Editing a nanobody against a LytTr domain

The nanobody covered a surface made of the C-terminal helix and tail of a Bacillaceae LytTr DNA-binding domain-containing protein, together with neighboring strands and loops. Hydrophobic side chains lay there alongside charged ones. Every structure and binding change below came from computation, and none was observed in an experiment.

Target sequence: MPVPYEEVMFLEAHNRKTWVQSERGTGTHKFTLSEVEFHLPEEMFLRCHRSYIINVNYIVEIQPDSHSTFLLVMKDGTKIPVSQTYASQFRRILSF

Starting nanobody: EVQLVESGGGLVQTGDSLRLSCAASGSSFGFLVAAWFRQAPGKQRELVARVLSPFITNYADFAKVRFTISRDTAKQTVYLQMSSLRPEDTAVYYCAVMRRYQKYWGQGTQVTVSS

Residues were numbered sequentially along each chain, not by an antibody scheme. The starting nanobody was the first baseline, and a variant replaced the baseline only if predicted to bind better.

The first round paired V33T in CDR1 with R100T in CDR3, best thought of as neutral for predicted binding. Binder V33 had rested against target I93 and F96; threonine kept F96 and hydrogen-bonded to the I93 backbone. Position 100 lost its salt bridge to target E42. A gain may have offset a loss, and the baseline stayed.

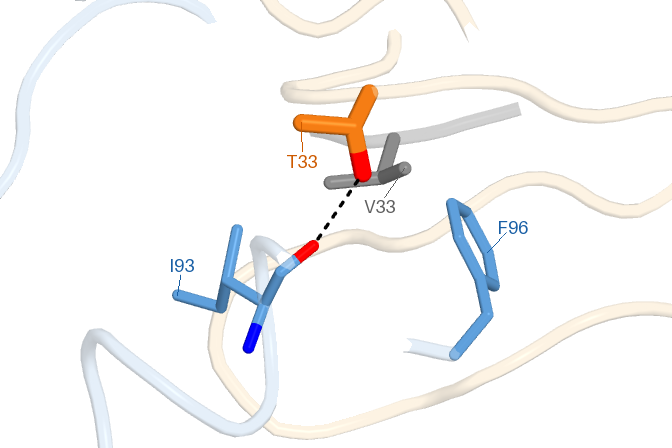
Binder edit V33T beside target I93 and F96, with the old side chain gray, the new one orange and target residues blue. The close-ups each come from a single predicted structure, whose polar contacts are dashed; some don't hold up in repeat predictions, and the text doesn't count them.

Round 2 entered P54F and F55L in CDR2 with V97T and Y101H in CDR3. The predicted verdict was an impaired binder. Binder P54 had met target N57, F55 had met target I59 and V60, and Y101 had reached target Q89, R92 and I93. The variant could not be placed reliably, so the contacts offered no explanation.

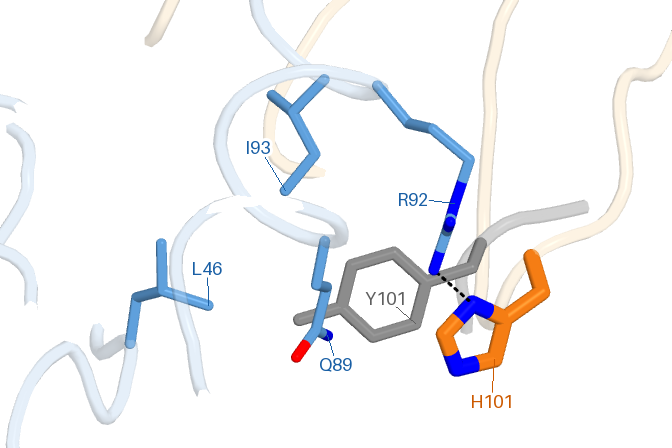
Binder edit Y101H with target L46, Q89, R92 and I93.

With M98A in CDR3, in round 3, engagement was predicted to be greatly enhanced. Methionine had lain across target R92, I93 and F96, whereas alanine touched only F96. Yet the binder's framework F37 now reached target F96, and binder V33 reached target L94. The long side chain had probably hindered close seating against the target's C-terminal end. This became the baseline.

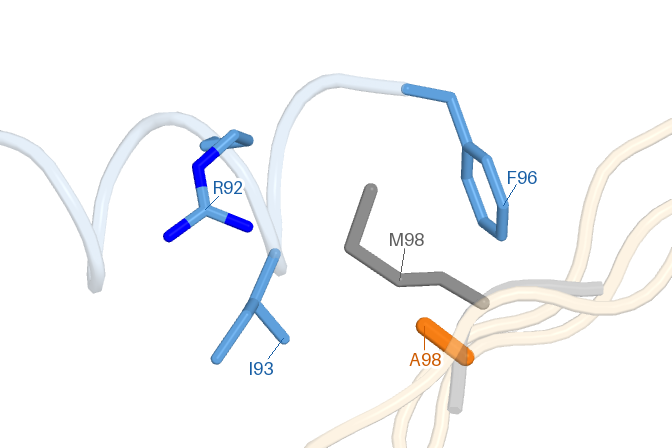
Binder edit M98A with target R92, I93 and F96.

In round 4, L32Q and V33L in CDR1 kept predicted binding steady. Binder L32 had contacted target E42 through M44, L46 and V56. Glutamine retained E43 and V56 and hydrogen-bonded to the target backbone at E42 and F45, while leucine at 33 kept target F96 but lost L94. Polar bonds seemed to compensate for lost packing, and neither edit was kept.

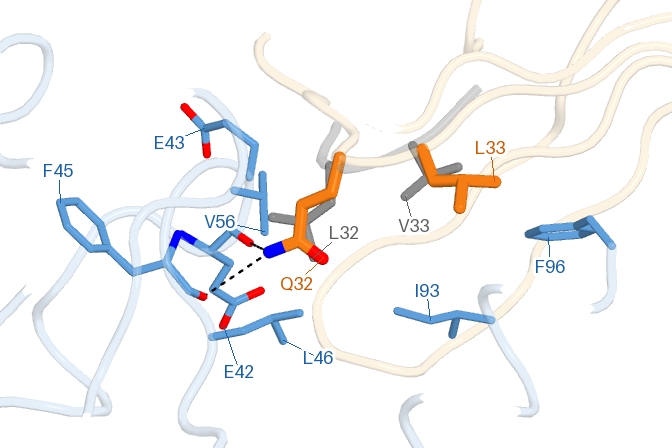
Binder edits L32Q and V33L with target E42, E43, F45, V56 and F96.

R99G in CDR3, in round 5, amounted to a predicted downgrade. The arginine had formed salt bridges with target E42 and E43, while glycine only grazed target I93. Neighboring binder R100 also lost hydrogen bonds to the target backbone. Removing a positive charge beside an acidic loop was the likely cost, perhaps compounded by glycine's flexibility.

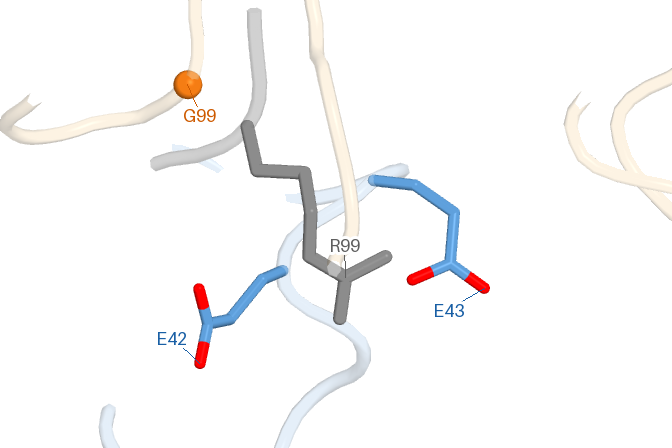
Binder edit R99G with target E42 and E43.

For round 6, F55W with R99K, the computed verdict was a weaker binder. Tryptophan met the same target residues as phenylalanine: Y58, V60 and K75. Lysine kept the positive charge but lost the salt bridges to target E42 and E43. Arginine's longer reach and broader charged group may have mattered, though the edits were not separated.

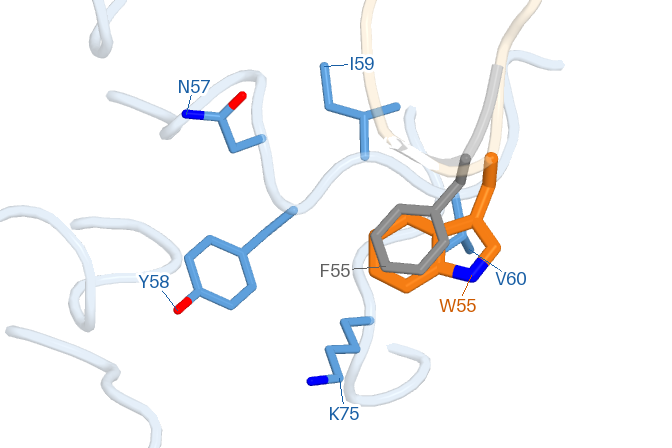
Binder edit F55W with target Y58, V60 and K75.

If the binder took on A98M, R99G, Q102E and K103P, as in round 7, its engagement was expected to suffer. Methionine returned to target R92, I93 and F96, and glycine again gave up the salt bridges. Proline lost binder K103's hydrogen bond to the target R92 backbone, while position 102 had no stable contact either way. Earlier single edits made both 98 and 99 plausible causes.

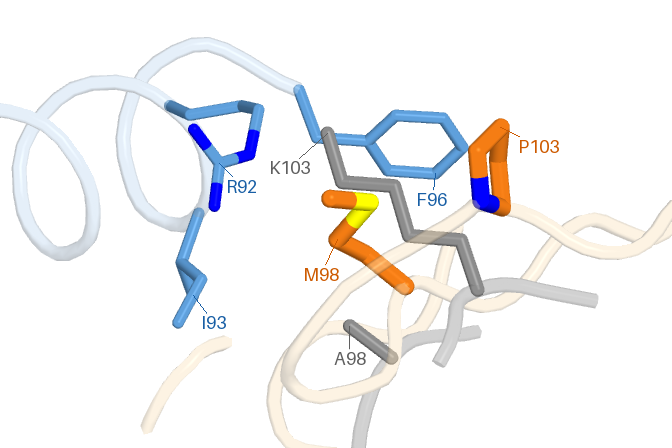
Binder edits K103P and A98M with target R92, I93 and F96.

In round 8, F55W and I56V in CDR2 raised predicted binding. Tryptophan again lay against target Y58, V60 and K75. The smaller valine kept target I59, V60 and I62 but released E61, and binder L32 and V33 regained target I93. A broad ring beside a compact neighbor may have suited this strand edge. Both edits joined the baseline, and their success cast further suspicion on R99K in round 6.

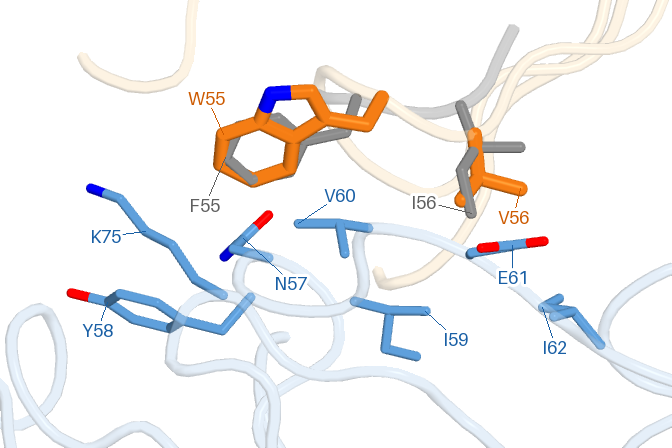
Binder edits F55W and I56V with target Y58, I59, V60, E61, I62 and K75.

Round 9 combined W55Y, A98L, R99K and K103P, a large downgrade in the prediction. Tyrosine met target I59 and V60 but lost Y58 and K75. Lysine preserved the salt bridge to target E43, while proline lost hydrogen bonds to the target backbone at R92 and S95. Leucine added target I93, but binder F37 left target F96, suggesting that bulk at 98 again interfered with seating.

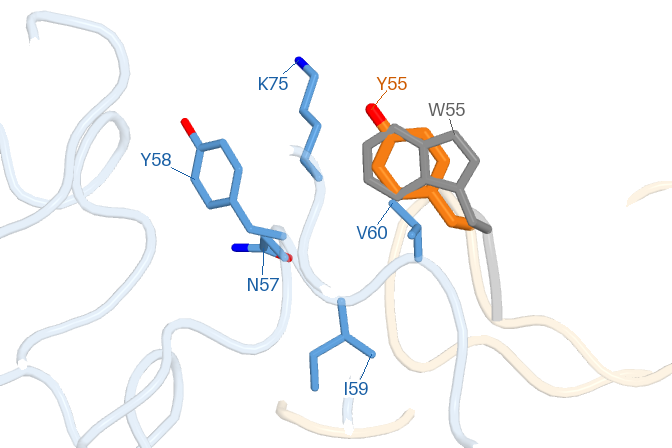
Binder edit W55Y with target Y58, I59, V60 and K75.

Round 10 brought F31R, S53R, A96L and R100K, and the predicted verdict was a severely impaired binder. Binder F31 had only skimmed target E43, but S53 had hydrogen-bonded to the target I59 backbone, A96 had adjoined target F96, and R100 had bonded to the target backbone at E37, L40 and F45. No dependable complex emerged. Crowding at 53 or 96 was conceivable but unproven.

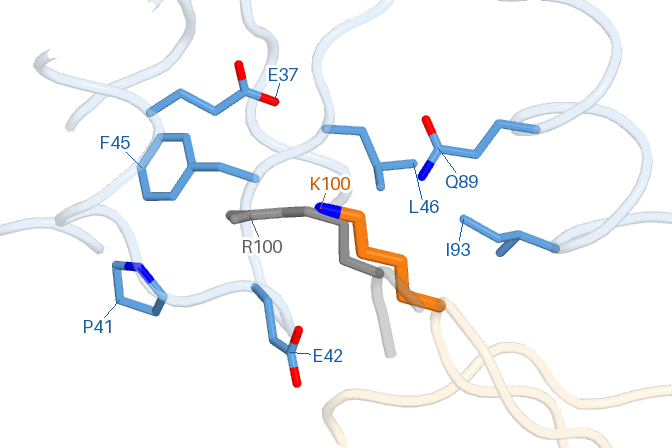
Binder edit R100K with target E37, E42 and F45.

With R99N and R100V, in round 11, modelled engagement was impaired. Asparagine lost the salt bridge to target E43. Valine left the target's acidic loop for its helix, touching I93 and making a backbone hydrogen bond to R92. That new foothold apparently did not make up for losing both arginines.

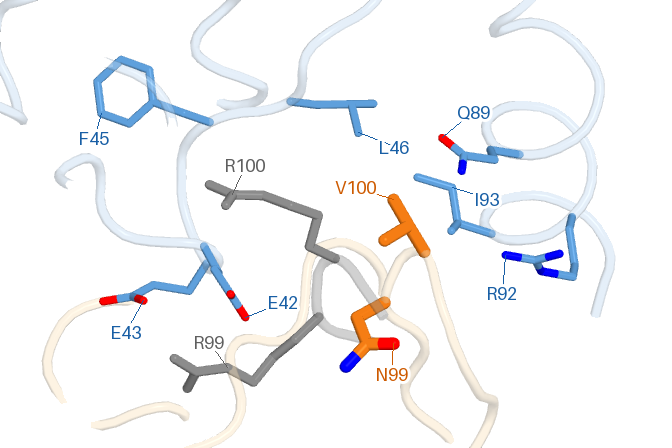
Binder edits R100V and R99N with target E42, E43, F45, R92 and I93.

In round 12, L52D in CDR2 sharply lowered predicted binding. The leucine had nestled against target V56 and L94, and with aspartate the binder's position became uncertain. Burying a carboxylate among hydrophobic side chains strips away its water without offering a partner, which probably explained the result.

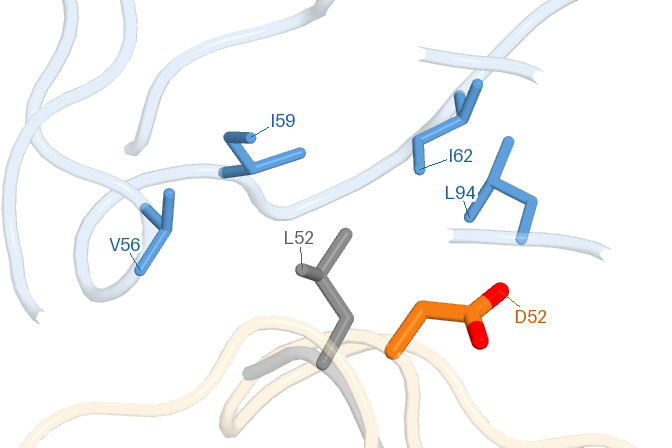
Binder edit L52D with target V56, I59, I62 and L94.

R99K and K103D, in round 13, counted as a predicted downgrade. Lysine at 99 exchanged the target E43 salt bridge for a backbone hydrogen bond to target R92. Aspartate at 103 formed a salt bridge with that same R92 but lost the hydrogen bonds to the target backbone at R92 and S95. The new charge pair evidently did not repay the combined losses.

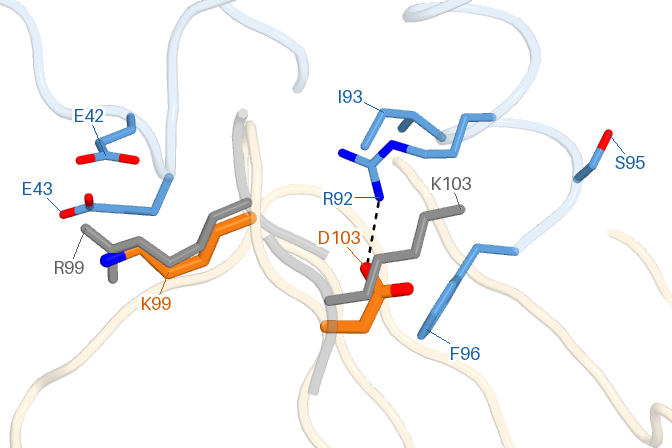
Binder edits R99K and K103D with target E43, R92, S95 and F96.

The entry for round 14 was A34G in CDR1 with L52F, and the computed verdict was an impaired binder. Phenylalanine kept target V56 and L94 and added I59, I62 and F90, while glycine lost a faint contact with target F96. The wider contacts did not explain the decline. The ring may have been too large, or glycine may have loosened the binder.

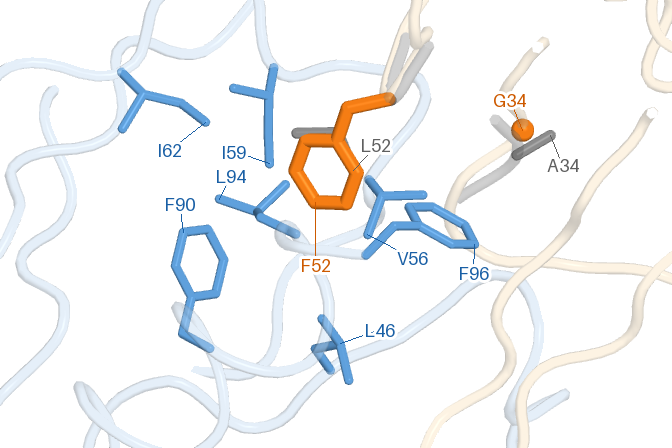
Binder edits L52F and A34G with target V56, I59, I62, F90, L94 and F96.

Given R99G and K103S, in round 15, the binder was expected to engage less well. Glycine traded the target E43 salt bridge for a backbone hydrogen bond to target R92. Serine still touched target F96 but lacked lysine's bonds to the target backbone at R92 and S95. Since R99G had been unfavorable alone, serine's share remained unclear.

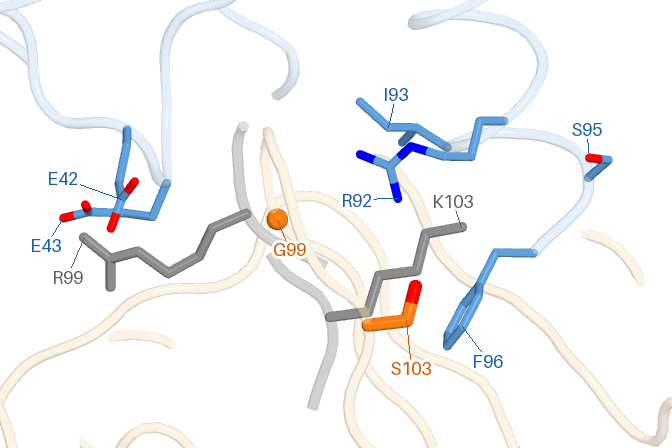
Binder edits K103S and R99G with target E43, R92, S95 and F96.

In round 16, V33A, R50W, P54Q and R100L raised predicted binding. Tryptophan stayed against target L94 without arginine's backbone hydrogen bond, and leucine moved from the target's acidic loop to Q89. Positions 33 and 54 made little or no contact. Binder A98 and K103 gained target I93, although binder R99 lost target E43. Closer nonpolar contact with the helix may have helped, but no edit could be credited individually. All four joined the baseline.

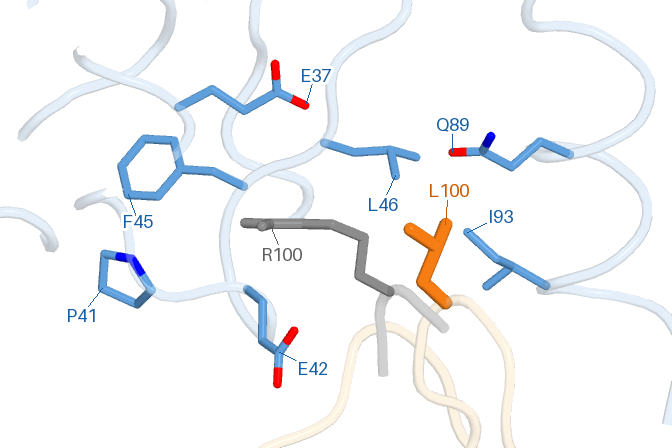
Binder edit R100L with target E37, E42, F45, Q89 and I93.

L32K and L100H, in round 17, read as a predicted downgrade. Lysine hydrogen-bonded to the target backbone at E42 and F45 and kept V56 and I93, but lost M44. Histidine gave up target Q89. Glutamine had made similar bonds from 32 in a neutral variant, so a partly buried charge or the change at 100 could have been responsible.

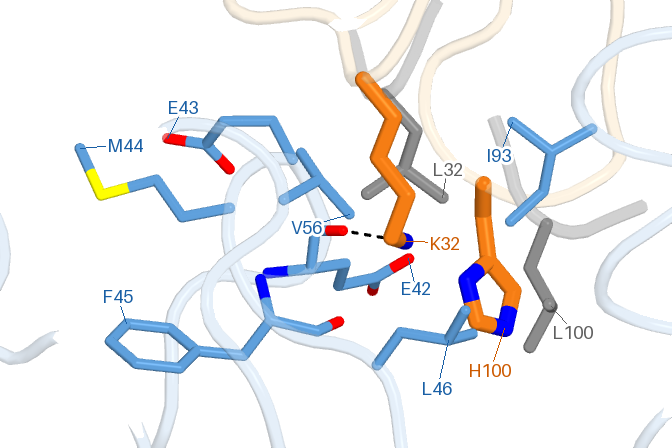
Binder edits L32K and L100H with target E42, M44, F45, V56 and I93.

Round 18 entered F31R and V97E, with a predicted verdict of a greatly impaired binder. Before and after, position 31 only brushed target E43 and position 97 only brushed target F96. The contacts explained little. The new charges may have disturbed the binder's own loop packing.

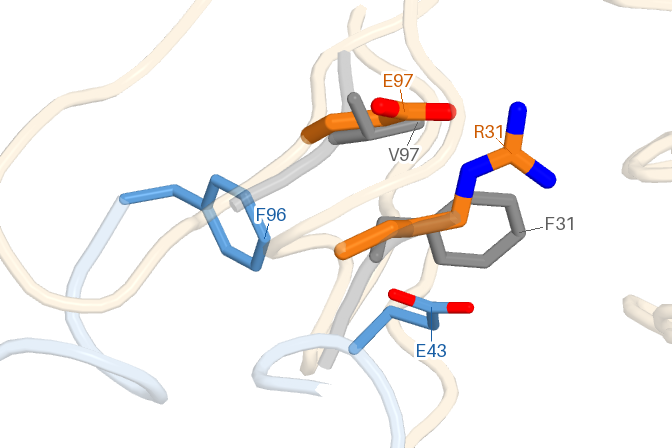
Binder edits F31R and V97E with target E43 and F96.

With W50R, W55Y, A98L and L100R, in round 19, engagement was predicted to be strongly impaired. Arginine at 50 hydrogen-bonded to the target backbone from L94 to F96, and arginine at 100 left target Q89 for E42. Tyrosine again lost target Y58 and K75. Leucine at 98 kept target I93 and F96, but binder F37 lost F96 and binder L52 lost target L94. This echoed round 9, implicating the shared W55Y and A98L without separating them.

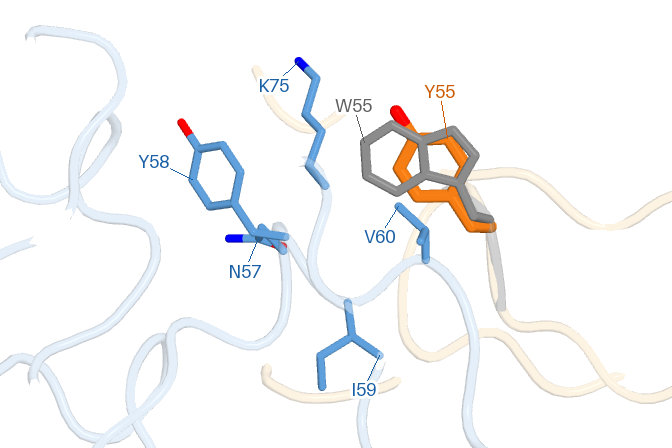
Binder edit W55Y with target Y58, I59, V60 and K75.

The best design was therefore the round 16 baseline, carrying V33A, R50W, P54Q, F55W, I56V, M98A and R100L. Its interface was modelled with confidence, and it was predicted to bind far better than the start.

Final nanobody: EVQLVESGGGLVQTGDSLRLSCAASGSSFGFLAAAWFRQAPGKQRELVAWVLSQWVTNYADFAKVRFTISRDTAKQTVYLQMSSLRPEDTAVYYCAVARLYQKYWGQGTQVTVSS

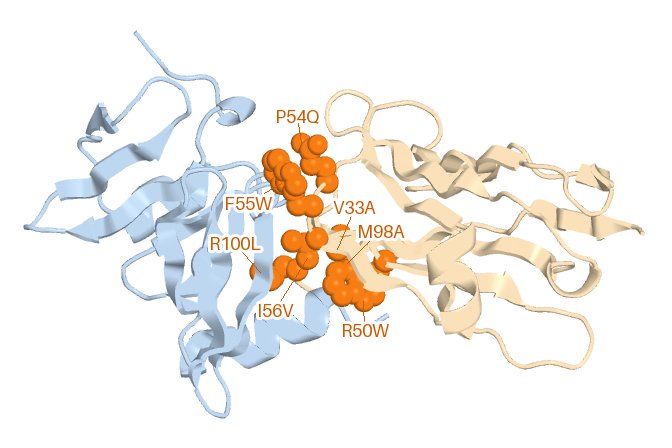
The final complex, with the target pale blue, the binder pale orange and side chains differing from the start as orange spheres.

The predictions favored a binder that closely enclosed the target's terminal F96, here with A35, F37, A96, A98, K103 and W105. A small residue at binder 98 was the best-supported gain. Target V56, I93 and L94 suited nonpolar partners, supplied by binder L32, W50 and L52. Along the target's N57 to I62 stretch, the favored arrangement was binder S53 bonding to the backbone, a broad W55 reaching target Y58, V60 and K75, and a compact V56 beside it.

Among polar positions, the predictions favored arginine at binder 99, facing target E42 and E43, and lysine at 103, bonding to the target backbone at R92 and S95. Every variant replacing either fared worse, though only R99G was tested alone. Binder 33 and 100 were more adaptable. The clearest things to avoid were bulk at 98, a negative charge at 52 and glycine at 99, with less direct evidence against tyrosine at 55 and charges at 31 or 97. Extra contacts or hydrogen bonds did not by themselves improve predicted binding.